An arginine on an exposed strand, flanked by a glutamate and an isoleucine, is the landmark of this site on a gamma-butyrobetaine hydroxylase-like N-terminal domain-containing protein from unclassified Candidatus Omnitrophota. The binder is a nanobody. Every structure and every effect on binding described here is computed, and none is measured.

The target sequence, possibly one domain of the protein: MENEEKIIPERIWQADQDTLAIRWLDRHESTYASRFLRSKCQCAVCVDELSGETRLRPGSVAEDIQPRELESVGRYGLRIHWSDGHKTGIYSFDFLRTICPCSECKAKET

The starting nanobody: QVQLVESGGGLVQAGGSLRLSCAASRSISNILNMGWYRQAPGKQRELVADISFIGVAYYADSVKGRFTIARDNAKNTAYLQMNSLKPEDTAVYYCNAFVISGNEFTLWGQGTQVTVSS

The predicted pose of the binder on its target:
């Protein structure tokens, strides 16, 4: 129950034109800049499955990158269609919680 | 171009019930959240209830236990059942939907008056 609450989205909204926000059932709020999310895409085009290394070159994500469409994937994630034409990325809610960039979540990484 | 069509408001005595509905004017895939805000004269618009595409509901403290939100994803429609209404619930209720399609946008309904007489 405790771990499920951390990855169950209570509310999803756009905080501003460039920022996706999720409030989780455990009351934590995560905000994700569009460039950050695009840079974290885990699909086979963006990441080498064997090594886990990104295939994205530094600076290759446009500063004005925007999501053009969000689709639900089952009950566990989102597919994001990006303005650069990239649309193969699925972001599970578990993954989204893991990459939350807030200072509290970053402290847990260390 | 896409509009939220609201219905169900009106005048009701304290203790009574009303059911609001809100539907997208055309088929839209991927409405992530639907809900209601309300605004009484001279006050700021406030969130009343919201429901995600996976069915998780959020309620303001002032309405918990009295209001129930539900959605029908196939019809892009949300419903707000309002029971045990109080004069303090008198407001214009605005349906809201979050969807990203092309440019990001938030849809708002036209507003529905709810009046609760003592």
């Amino acid at each position: 129950m405790e771990n499920e609450e951390k990855i169950i989205p209570e509310r999803i909204w756009q905080a501003d034109q460039d920022t996706l926000a999720i409030r989780w059932l455990d009351r934590h709020e995560s905000t994700y800049a569009s460039r950050f999310l695009r840079s974290k895409c885990q699909c086979a085009v963006c990441v080498d499955e064997l090594s886990g290394e990104t295939r994205l070159r530094p600076g290759s994500v446009a500063e004005d990158i925007q999501p053009r469409e969000l689709e639900s994937v089952g009950r566990y994630g989102l597919r994001i269609h990006w303005s650069d034409g990239h649309k193969t990325g699925i972001y599970s809610f578990d993954f989204l919680r893991t990459i939350c960039p807030c200072s509290e979540c970053k402290a847990k990484e260390t | 171009q896409v509009q939220l069509v609201e219905s169900g408001g009106g005048l009701v005595q304290a203790g009574g019930s009303l059911r609001l509905s809100c539907a997208a004017s055309r088929s839209i895939s991927n409405i992530l959240n639907m809900g209601w805000y309300r605004q009484a004269p001279g006050k700021q618009r406030e969130l009343v209830a919201d429901i995600s595409f996976i069915g998780v509901a959020y309620y303001a403290d002032s309405v918990k236990g009295r209001f129930t939100i539900a959605r029908d994803n196939a019809k892009n429609t949300a419903y707000l059942q309002m029971n045990s209404l109080k004069p303090e619930d008198t407001a214009v209720y605005y349906c809201n939907a979050f969807v990203i399609s092309g440019n990001e946008f938030t849809l708002w309904g036209q507003g529905t008056q709810v009046t609760v007489s003592s």

Numbering runs sequentially along each chain and follows no antibody scheme. Each step is compared with the working design, the best so far. Replaced residues always belong to the binder and the residues they touch to the target. CDR1, CDR2 and CDR3 are the binder's variable loops.

## Step 1: positions 33 and 98

What happens with proline in place of Asn33 and leucine in place of Phe98? In CDR1, Asn33 hydrogen-bonds to the backbone of target Ile12; in CDR3, Phe98 rests on Ile12, Trp13, Gln14 and Leu20.

The variant ranks worse and cannot be placed reliably on the target. Proline cannot donate a hydrogen bond and leucine covers less surface, so either could be responsible.

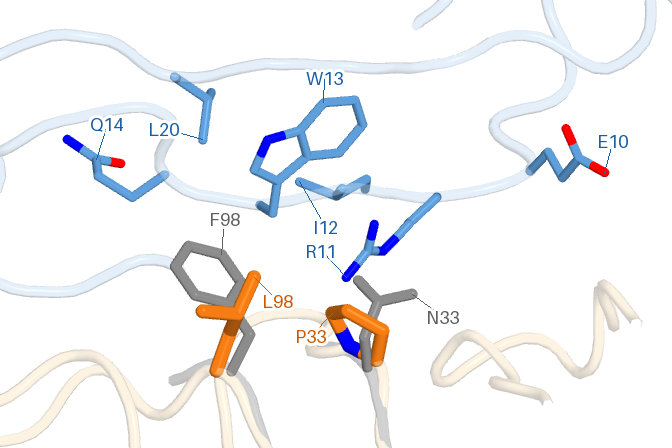
Binder Pro33 and Leu98 overlaid on the earlier pose near target Ile12 and Trp13, with old side chains gray, new ones orange and target residues blue. Here and below, any dashes link polar atoms that lie close in one sampled model; some don't hold up in repeat predictions, and the text doesn't count them.

## Step 2: positions 33 and 104

How about lysine in place of Asn33 and valine in place of Glu104? Asn33 bonds to the target's Ile12 backbone, while Glu104 in CDR3 has no lasting partner.

Computed binding goes down, and the pose is uncertain. A positive charge beside target Arg11 may be unwelcome, though the valine is not tested separately.

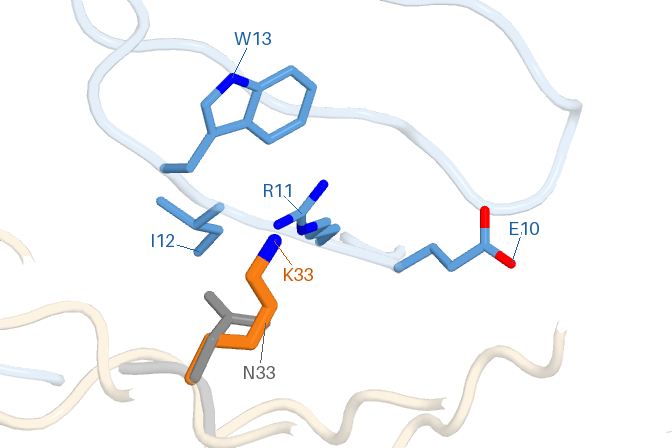
Binder Lys33 overlaid on the earlier pose, near target Arg11 and Ile12.

## Step 3: position 54

Does leucine in place of Ile54 matter? This CDR2 isoleucine lies against target Pro9 and Arg75.

The variant scores above the working design and takes over. Leucine keeps the same partners, so the contacts leave the gain unexplained; moving the branch away from the backbone may ease the fit. Binder Lys64 also comes near the like-charged target Arg27.

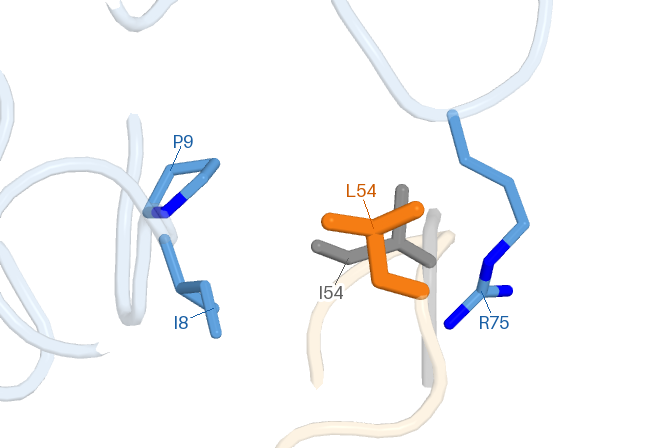
Leucine in place of binder Ile54, with target Pro9 and Arg75.

## Step 4: positions 101 and 105

What follows from lysine in place of Ser101 and tyrosine in place of Phe105? Both sit in CDR3, where Ser101 grazes target Arg68 and Phe105 leans on Gln14.

The ranking is about level, so the working design stays. Lys101 forms a salt bridge with target Glu69, and Tyr105 keeps the Gln14 contact. An exposed ion pair may barely repay the water it displaces.

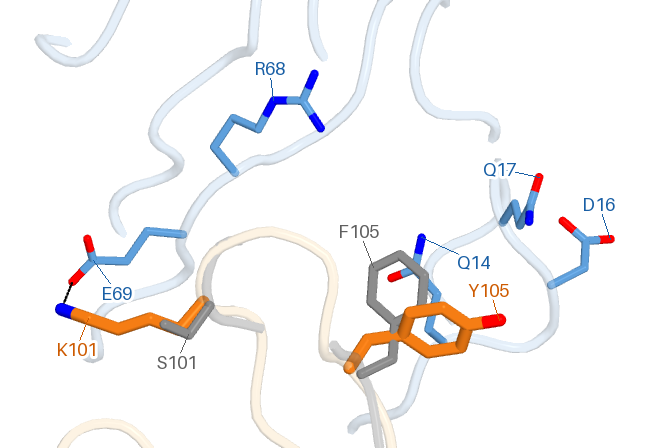
Binder Lys101 and Tyr105, with target Gln14, Arg68 and Glu69.

## Step 5: positions 101 and 103

What about phenylalanine in place of Ser101 and aspartate in place of Asn103? Both CDR3 residues only brush target Arg68.

Computed binding holds steady, and neither replacement is kept. Phe101 lies against Glu69 and Asp103 pairs with Arg68, but contacts at this charged edge apparently need not add strength.

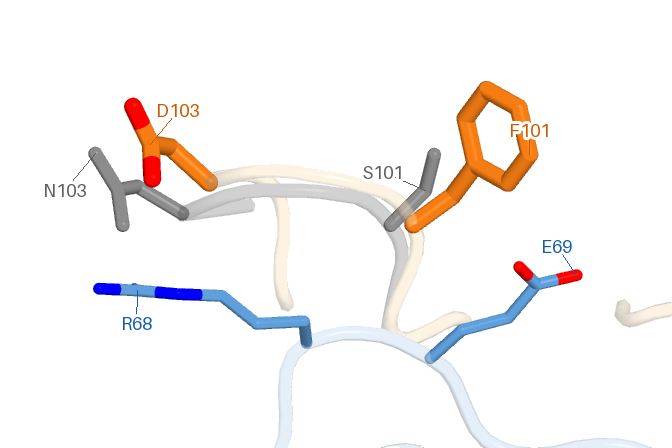
Binder Phe101 and Asp103, with target Arg68 and Glu69.

## Step 6: positions 32, 50, 53 and 54

How does the binder fare with alanine in place of Leu32, glutamate in place of Asp50, tryptophan in place of Phe53 and asparagine in place of Leu54? Leu32 touches target Ile12 and Leu70, Asp50 forms a salt bridge with Arg11, Phe53 meets Ser72 and Phe93, and Leu54 meets Pro9 and Arg75.

It scores far below the working design, with no dependable pose. Losing two greasy leucines while enlarging two other contact residues probably spoils the fit, but the blame cannot be divided.

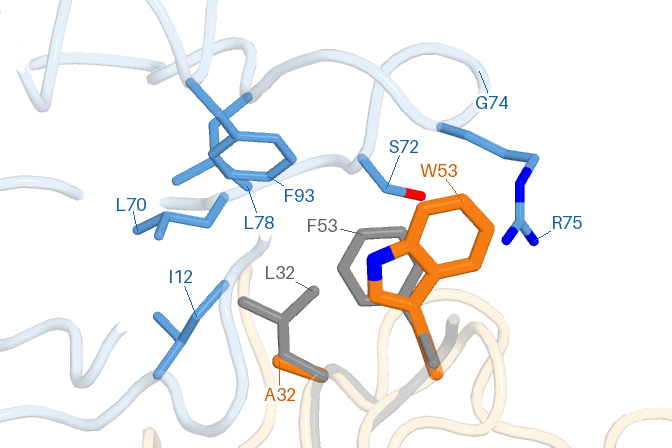
Binder Ala32 and Trp53 overlaid on the earlier pose, near target Ile12, Leu70 and Phe93.

## Step 7: positions 32 and 52

What comes of methionine in place of Leu32 and asparagine in place of Ser52? In CDR1, Leu32 sits on target Ile12 and Leu70; in CDR2, Ser52 hardly reaches Pro9 and Glu10.

The pair is expected to enhance affinity, and both are carried forward. Met32 adds Glu71 to its partners, and Asn52 hydrogen-bonds to the backbone of Pro9 and Glu10. Longer reach may help at either position. Binder Asn33 loses a contact with Arg11, and binder Lys64 is no longer near Arg27.

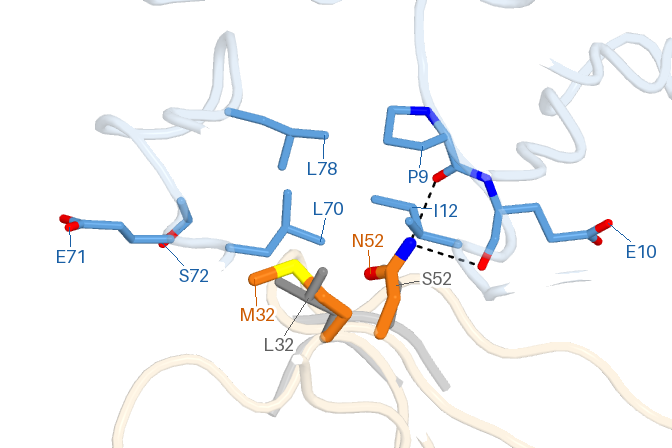
Binder Met32 and Asn52, with target Pro9, Glu10, Leu70 and Glu71.

## Step 8: positions 50, 98, 103 and 105

What is the effect of histidine in place of Asp50, tryptophan in place of Phe98, threonine in place of Asn103 and tyrosine in place of Phe105? Asp50 pairs with target Arg11, Phe98 covers Ile12 to Gln14 plus Leu70, Asn103 hydrogen-bonds to Arg68, and Phe105 touches Gln14.

The variant underperforms in silico. His50 and Thr103 scarcely reach their arginines, Trp98 loses Leu70, and Tyr105 has no stable contact. The missing salt bridge is one plausible cause among several.

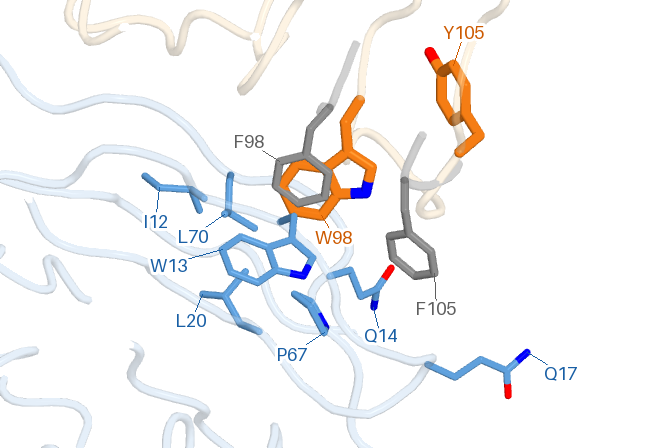
Binder Trp98 and Tyr105, with target Ile12, Trp13, Gln14 and Leu70.

## Step 9: position 30

Does lysine in place of Asn30 make a difference? This CDR1 asparagine rests against target Glu71.

The two designs rank about equally, and asparagine stays. Lysine touches Glu71 too but forms no salt bridge, which suggests that a nearby opposite charge is not enough.

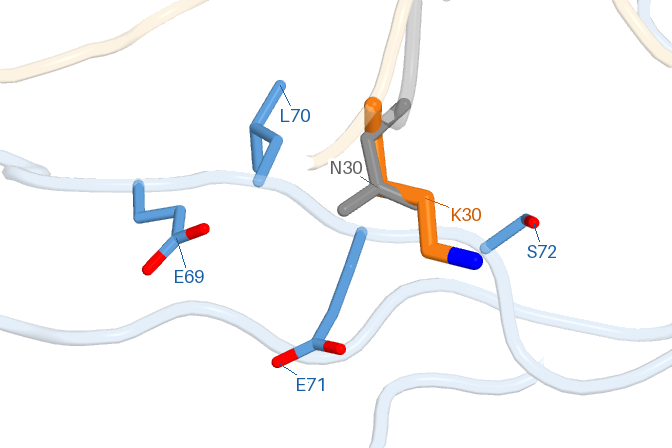
Lysine in place of binder Asn30, with target Glu69 and Glu71.

## Step 10: positions 30, 50, 53 and 57

What results from arginine in place of Asn30, tryptophan in place of Asp50, tyrosine in place of Phe53 and lysine in place of Ala57? Asn30 touches target Glu71, Asp50 pairs with Arg11, Phe53 meets Ser72 and Phe93, and Ala57 skims Glu10.

Computed binding drops sharply, and no trustworthy pose emerges. A bulky ring replacing Arg11's acidic partner is a likely culprit, though the other replacements may contribute.

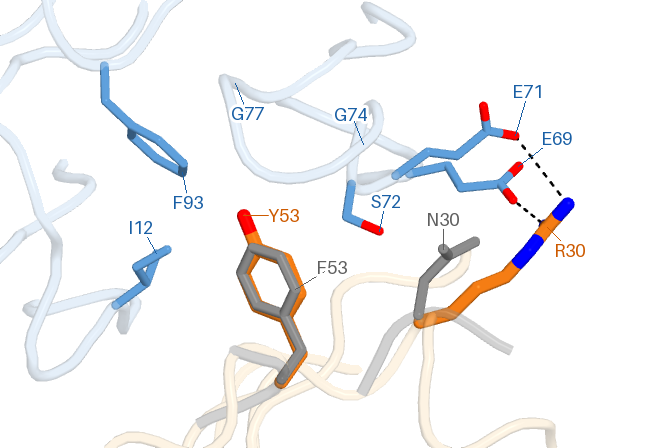
Binder Arg30 and Tyr53, with target Glu71, Ser72 and Phe93.

## Step 11: positions 30 and 105

Where does the design rank with histidine in place of Asn30 and tyrosine in place of Phe105? The old residues touch target Glu71 and Gln14, respectively.

It roughly ties with the working design, which is retained. Each new side chain simply inherits the old contact, probably why little changes.

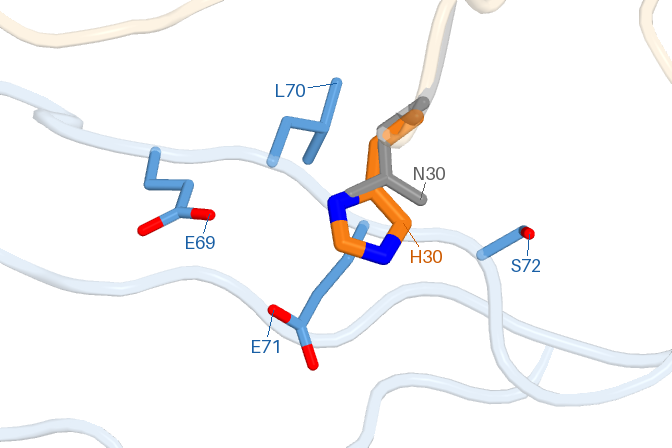
Histidine in place of binder Asn30, with target Glu71 and Ser72.

## Step 12: positions 30 and 56

What happens with valine in place of Asn30 and serine in place of Val56? Asn30 lies on target Glu71, and Val56 in CDR2 on Glu10.

The variant ranks far worse, and its placement is unresolved. Branched valine may fit position 30 poorly, or serine may offer too little nonpolar surface to the stem of Glu10.

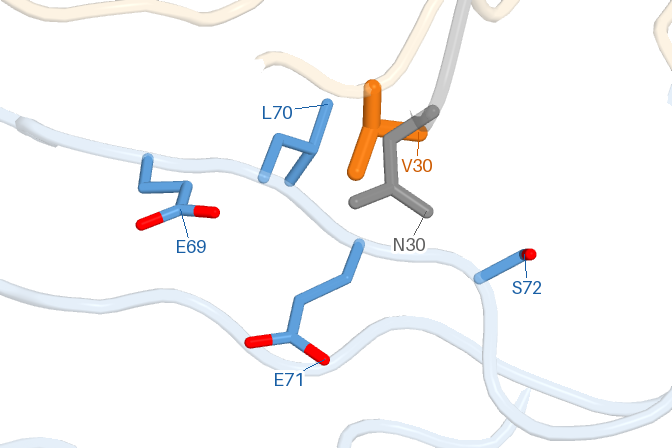
Binder Val30 overlaid on the earlier pose, near target Leu70, Glu71 and Ser72.

## Step 13: position 33

What does histidine in place of Asn33 do? The asparagine hydrogen-bonds to the backbone of target Ile12.

This replacement is expected to reduce affinity. Histidine keeps the bond and touches Arg11, but binder Asp50 stops packing against Arg11 and binder Tyr58 loses Glu10. The rigid ring may nudge its neighbours out of position.

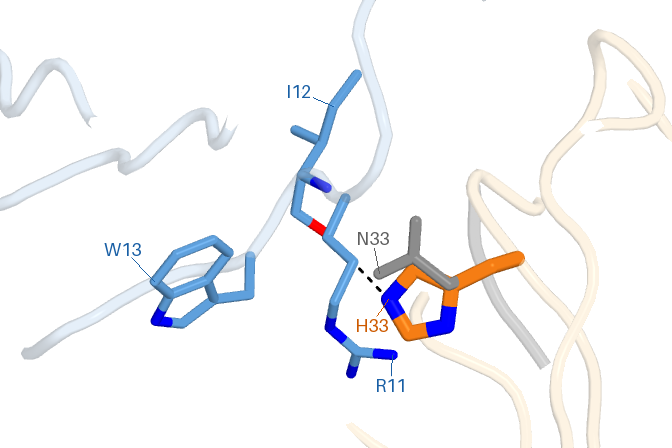
Histidine in place of binder Asn33, with target Arg11 and Ile12.

## Step 14: positions 54, 58, 98 and 101

How about lysine in place of Leu54, phenylalanine in place of Tyr58, valine in place of Phe98 and glycine in place of Ser101? Leu54 touches target Pro9 and Arg75, Tyr58 touches Glu10, Phe98 spans Ile12 to Gln14 plus Leu70, and Ser101 grazes Arg68.

The result scores well below the working design and lacks a credible pose. Valine probably leaves a gap at position 98, and lysine may repel Arg75, but neither effect is isolated.

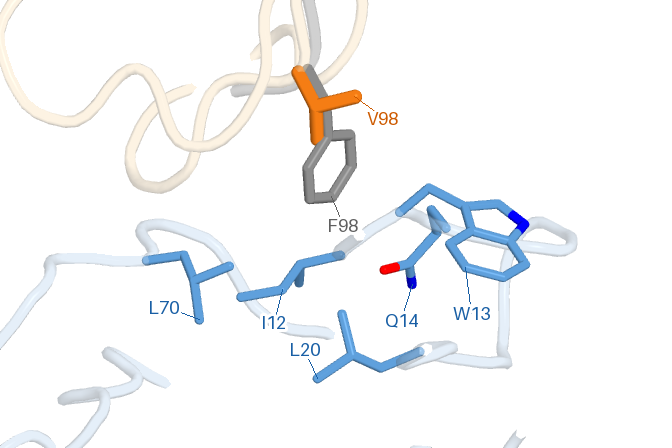
Binder Val98 overlaid on the earlier pose, near target Ile12, Trp13 and Leu70.

## Step 15: positions 30, 33, 103 and 105

What follows from histidine in place of Asn30, glutamine in place of Asn33, glycine in place of Asn103 and tyrosine in place of Phe105? Asn30 touches target Glu71, Asn33 bonds to the Ile12 backbone, Asn103 bonds to Arg68, and Phe105 touches Gln14.

The variant outperforms the working design in silico and replaces it. His30 adds hydrogen bonds to Ser72's side chain and backbone. Gln33 keeps the Ile12 bond while packing against Arg11 and Ile12, Gly103 bonds backbone to backbone with Arg68, and Tyr105 has no consistent partner. Ile12 trades binder Met32 for Phe53, and Asp50 packs less against Arg11.

Since His30 and Tyr105 were neutral together in step 11, the gain probably needs Gln33, Gly103 or both. Flexible glutamine may settle where histidine's ring does not.

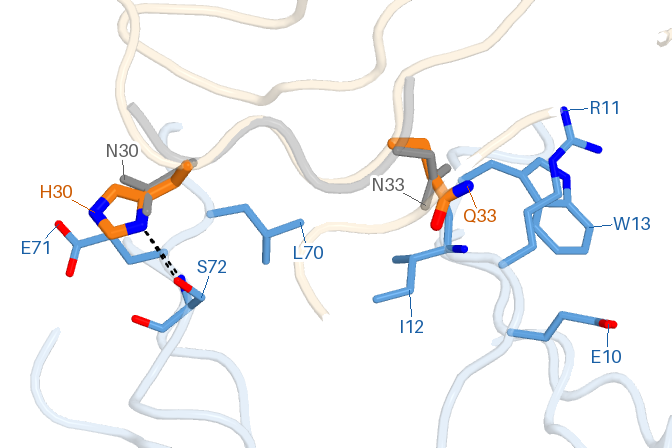
Binder His30 and Gln33, with target Arg11, Ile12, Glu71 and Ser72.

## Step 16: positions 52, 54, 98 and 103

What comes of histidine in place of Asn52, valine in place of Leu54, leucine in place of Phe98 and leucine in place of Gly103? Asn52 bonds to the target backbone at Pro9 and Glu10, and Gly103 at Arg68. Leu54 touches Pro9 and Arg75, while Phe98 covers Ile12 to Gln14, Leu20 and Leu70.

Computed binding falls steeply, leaving the pose in doubt. Shrinking two packing residues while enlarging two hydrogen-bonding ones could disturb several anchors at once.

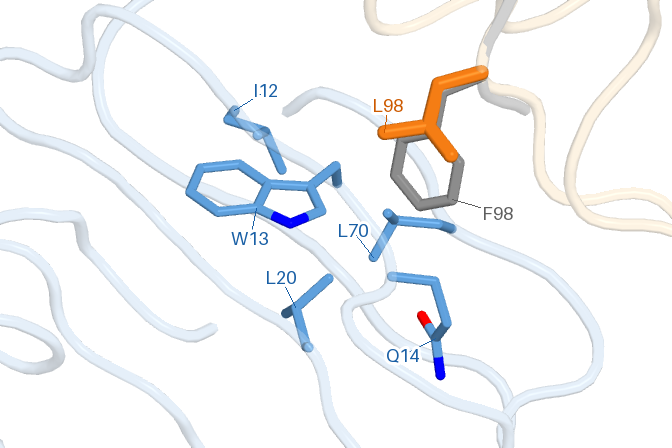
Binder Leu98 overlaid on the earlier pose, near target Ile12, Leu20 and Leu70.

## Step 17: positions 101 and 106

What is the effect of lysine in place of Ser101 and aspartate in place of Thr106? Ser101 brushes target Arg68 and Glu69, while Thr106 in CDR3 makes no regular contact.

The variant ranks better and becomes the working design. Lys101 packs against Glu69 and forms a salt bridge, Asp106 finds no partner, and binder Phe53 loses Ile12. The same bridge brought no gain in step 4, so the altered loop or an indirect effect of Asp106 may matter.

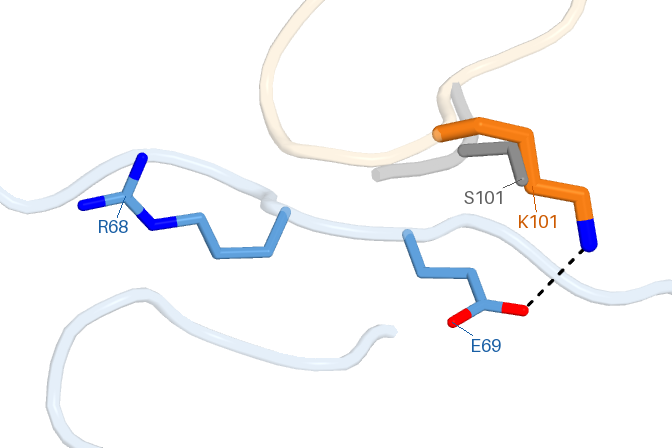
Lysine in place of binder Ser101, with target Arg68 and Glu69.

## Step 18: positions 58 and 105

How does the binder fare with histidine in place of Tyr58 and aspartate in place of Tyr105? Tyr58 lies on target Glu10, and Tyr105 now rests on Gln14 and Gln17.

The pair is expected to reduce affinity greatly. His58 hydrogen-bonds to Glu10, but Asp105 hardly reaches Gln14. Binder His30 swaps its Ser72 bonds for Glu69, Gln33 leaves Arg11, and Met32 regains Ile12. Losing broad aromatic surfaces may let the whole binder shift.

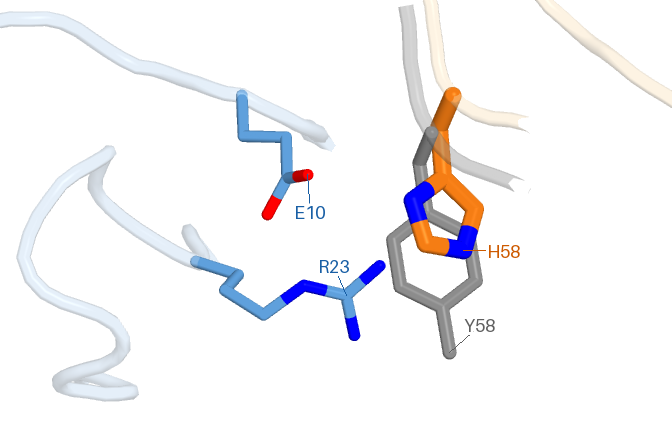
Histidine in place of binder Tyr58, with target Glu10 and Arg23.

## Step 19: positions 30 and 54

What about valine in place of His30 and tyrosine in place of Leu54? His30 touches target Glu71 and bonds to Ser72, while Leu54 meets Pro9 and Arg75.

The variant scores far below the working design. Val30 only skims Leu70 and Ser72. Tyr54 adds contacts with Ser72 and Phe93 and a backbone hydrogen bond to Arg75, yet binder Phe53 loses Phe93 and Met32 loses Leu70. The larger ring may displace useful packing, compounding the loss of histidine's bonds.

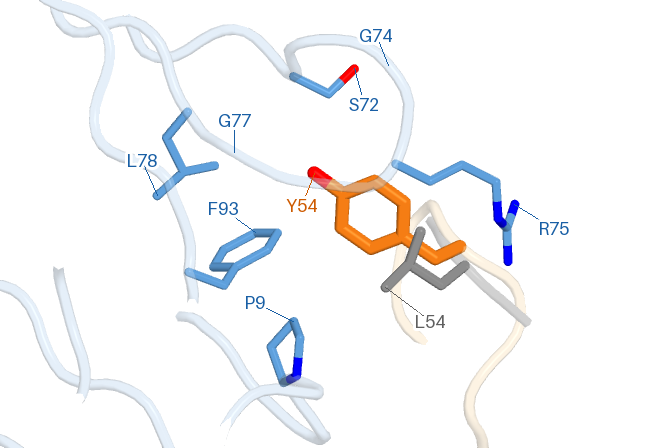
Tyrosine in place of binder Leu54, with target Pro9, Arg75 and Phe93.

## What the target wants

The best design comes from step 17 and carries the replacements of steps 3, 7, 15 and 17. It ranks far better than the start, with a confidently predicted interface.

Its sequence: QVQLVESGGGLVQAGGSLRLSCAASRSISHIMQMGWYRQAPGKQRELVADINFLGVAYYADSVKGRFTIARDNAKNTAYLQMNSLKPEDTAVYYCNAFVIKGGEYDLWGQGTQVTVSS

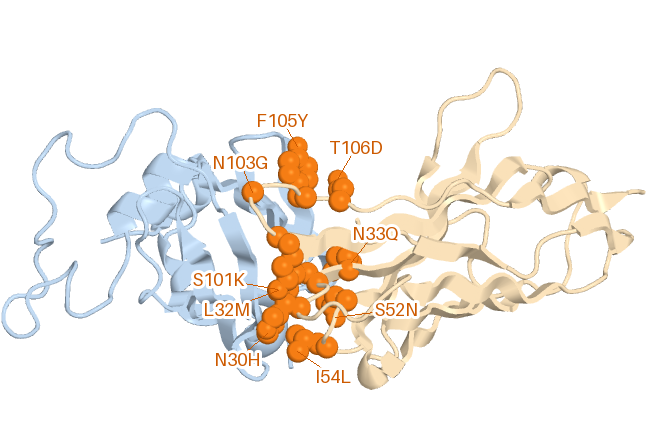
The final complex, with the target pale blue, the binder pale orange and side chains that differ from the start as orange spheres.

The predictions favor a binder that meets target Arg11 with an acid, Asp50, and a hydrogen bond from framework Tyr37. They also favor bonds to the target's backbone: from the amides of Gln33 and Asn52 to Ile12, Pro9 and Glu10, from His30 to Ser72, and from the main chain of Gly102 and Gly103 to Arg68.

Nonpolar packing supplies much of the rest. Binder Phe98 covers the patch around target Ile12 and Leu20, Met32 and Ile100 meet Leu70, Phe53 meets Phe93, and leucine outranks isoleucine at position 54. Val56 and Tyr58 lie against target Glu10, and Tyr105 against Gln14 and Gln17. Lys101 suits target Glu69, though its own benefit is uncertain.

The clearest thing to avoid is histidine at binder position 33. Variants that replace Asp50, Phe53, Tyr58 or Phe98, remove Leu54, or put valine at 30 also rank worse, although always alongside other replacements. An added contact is no guarantee of better computed binding, especially when established ones are lost.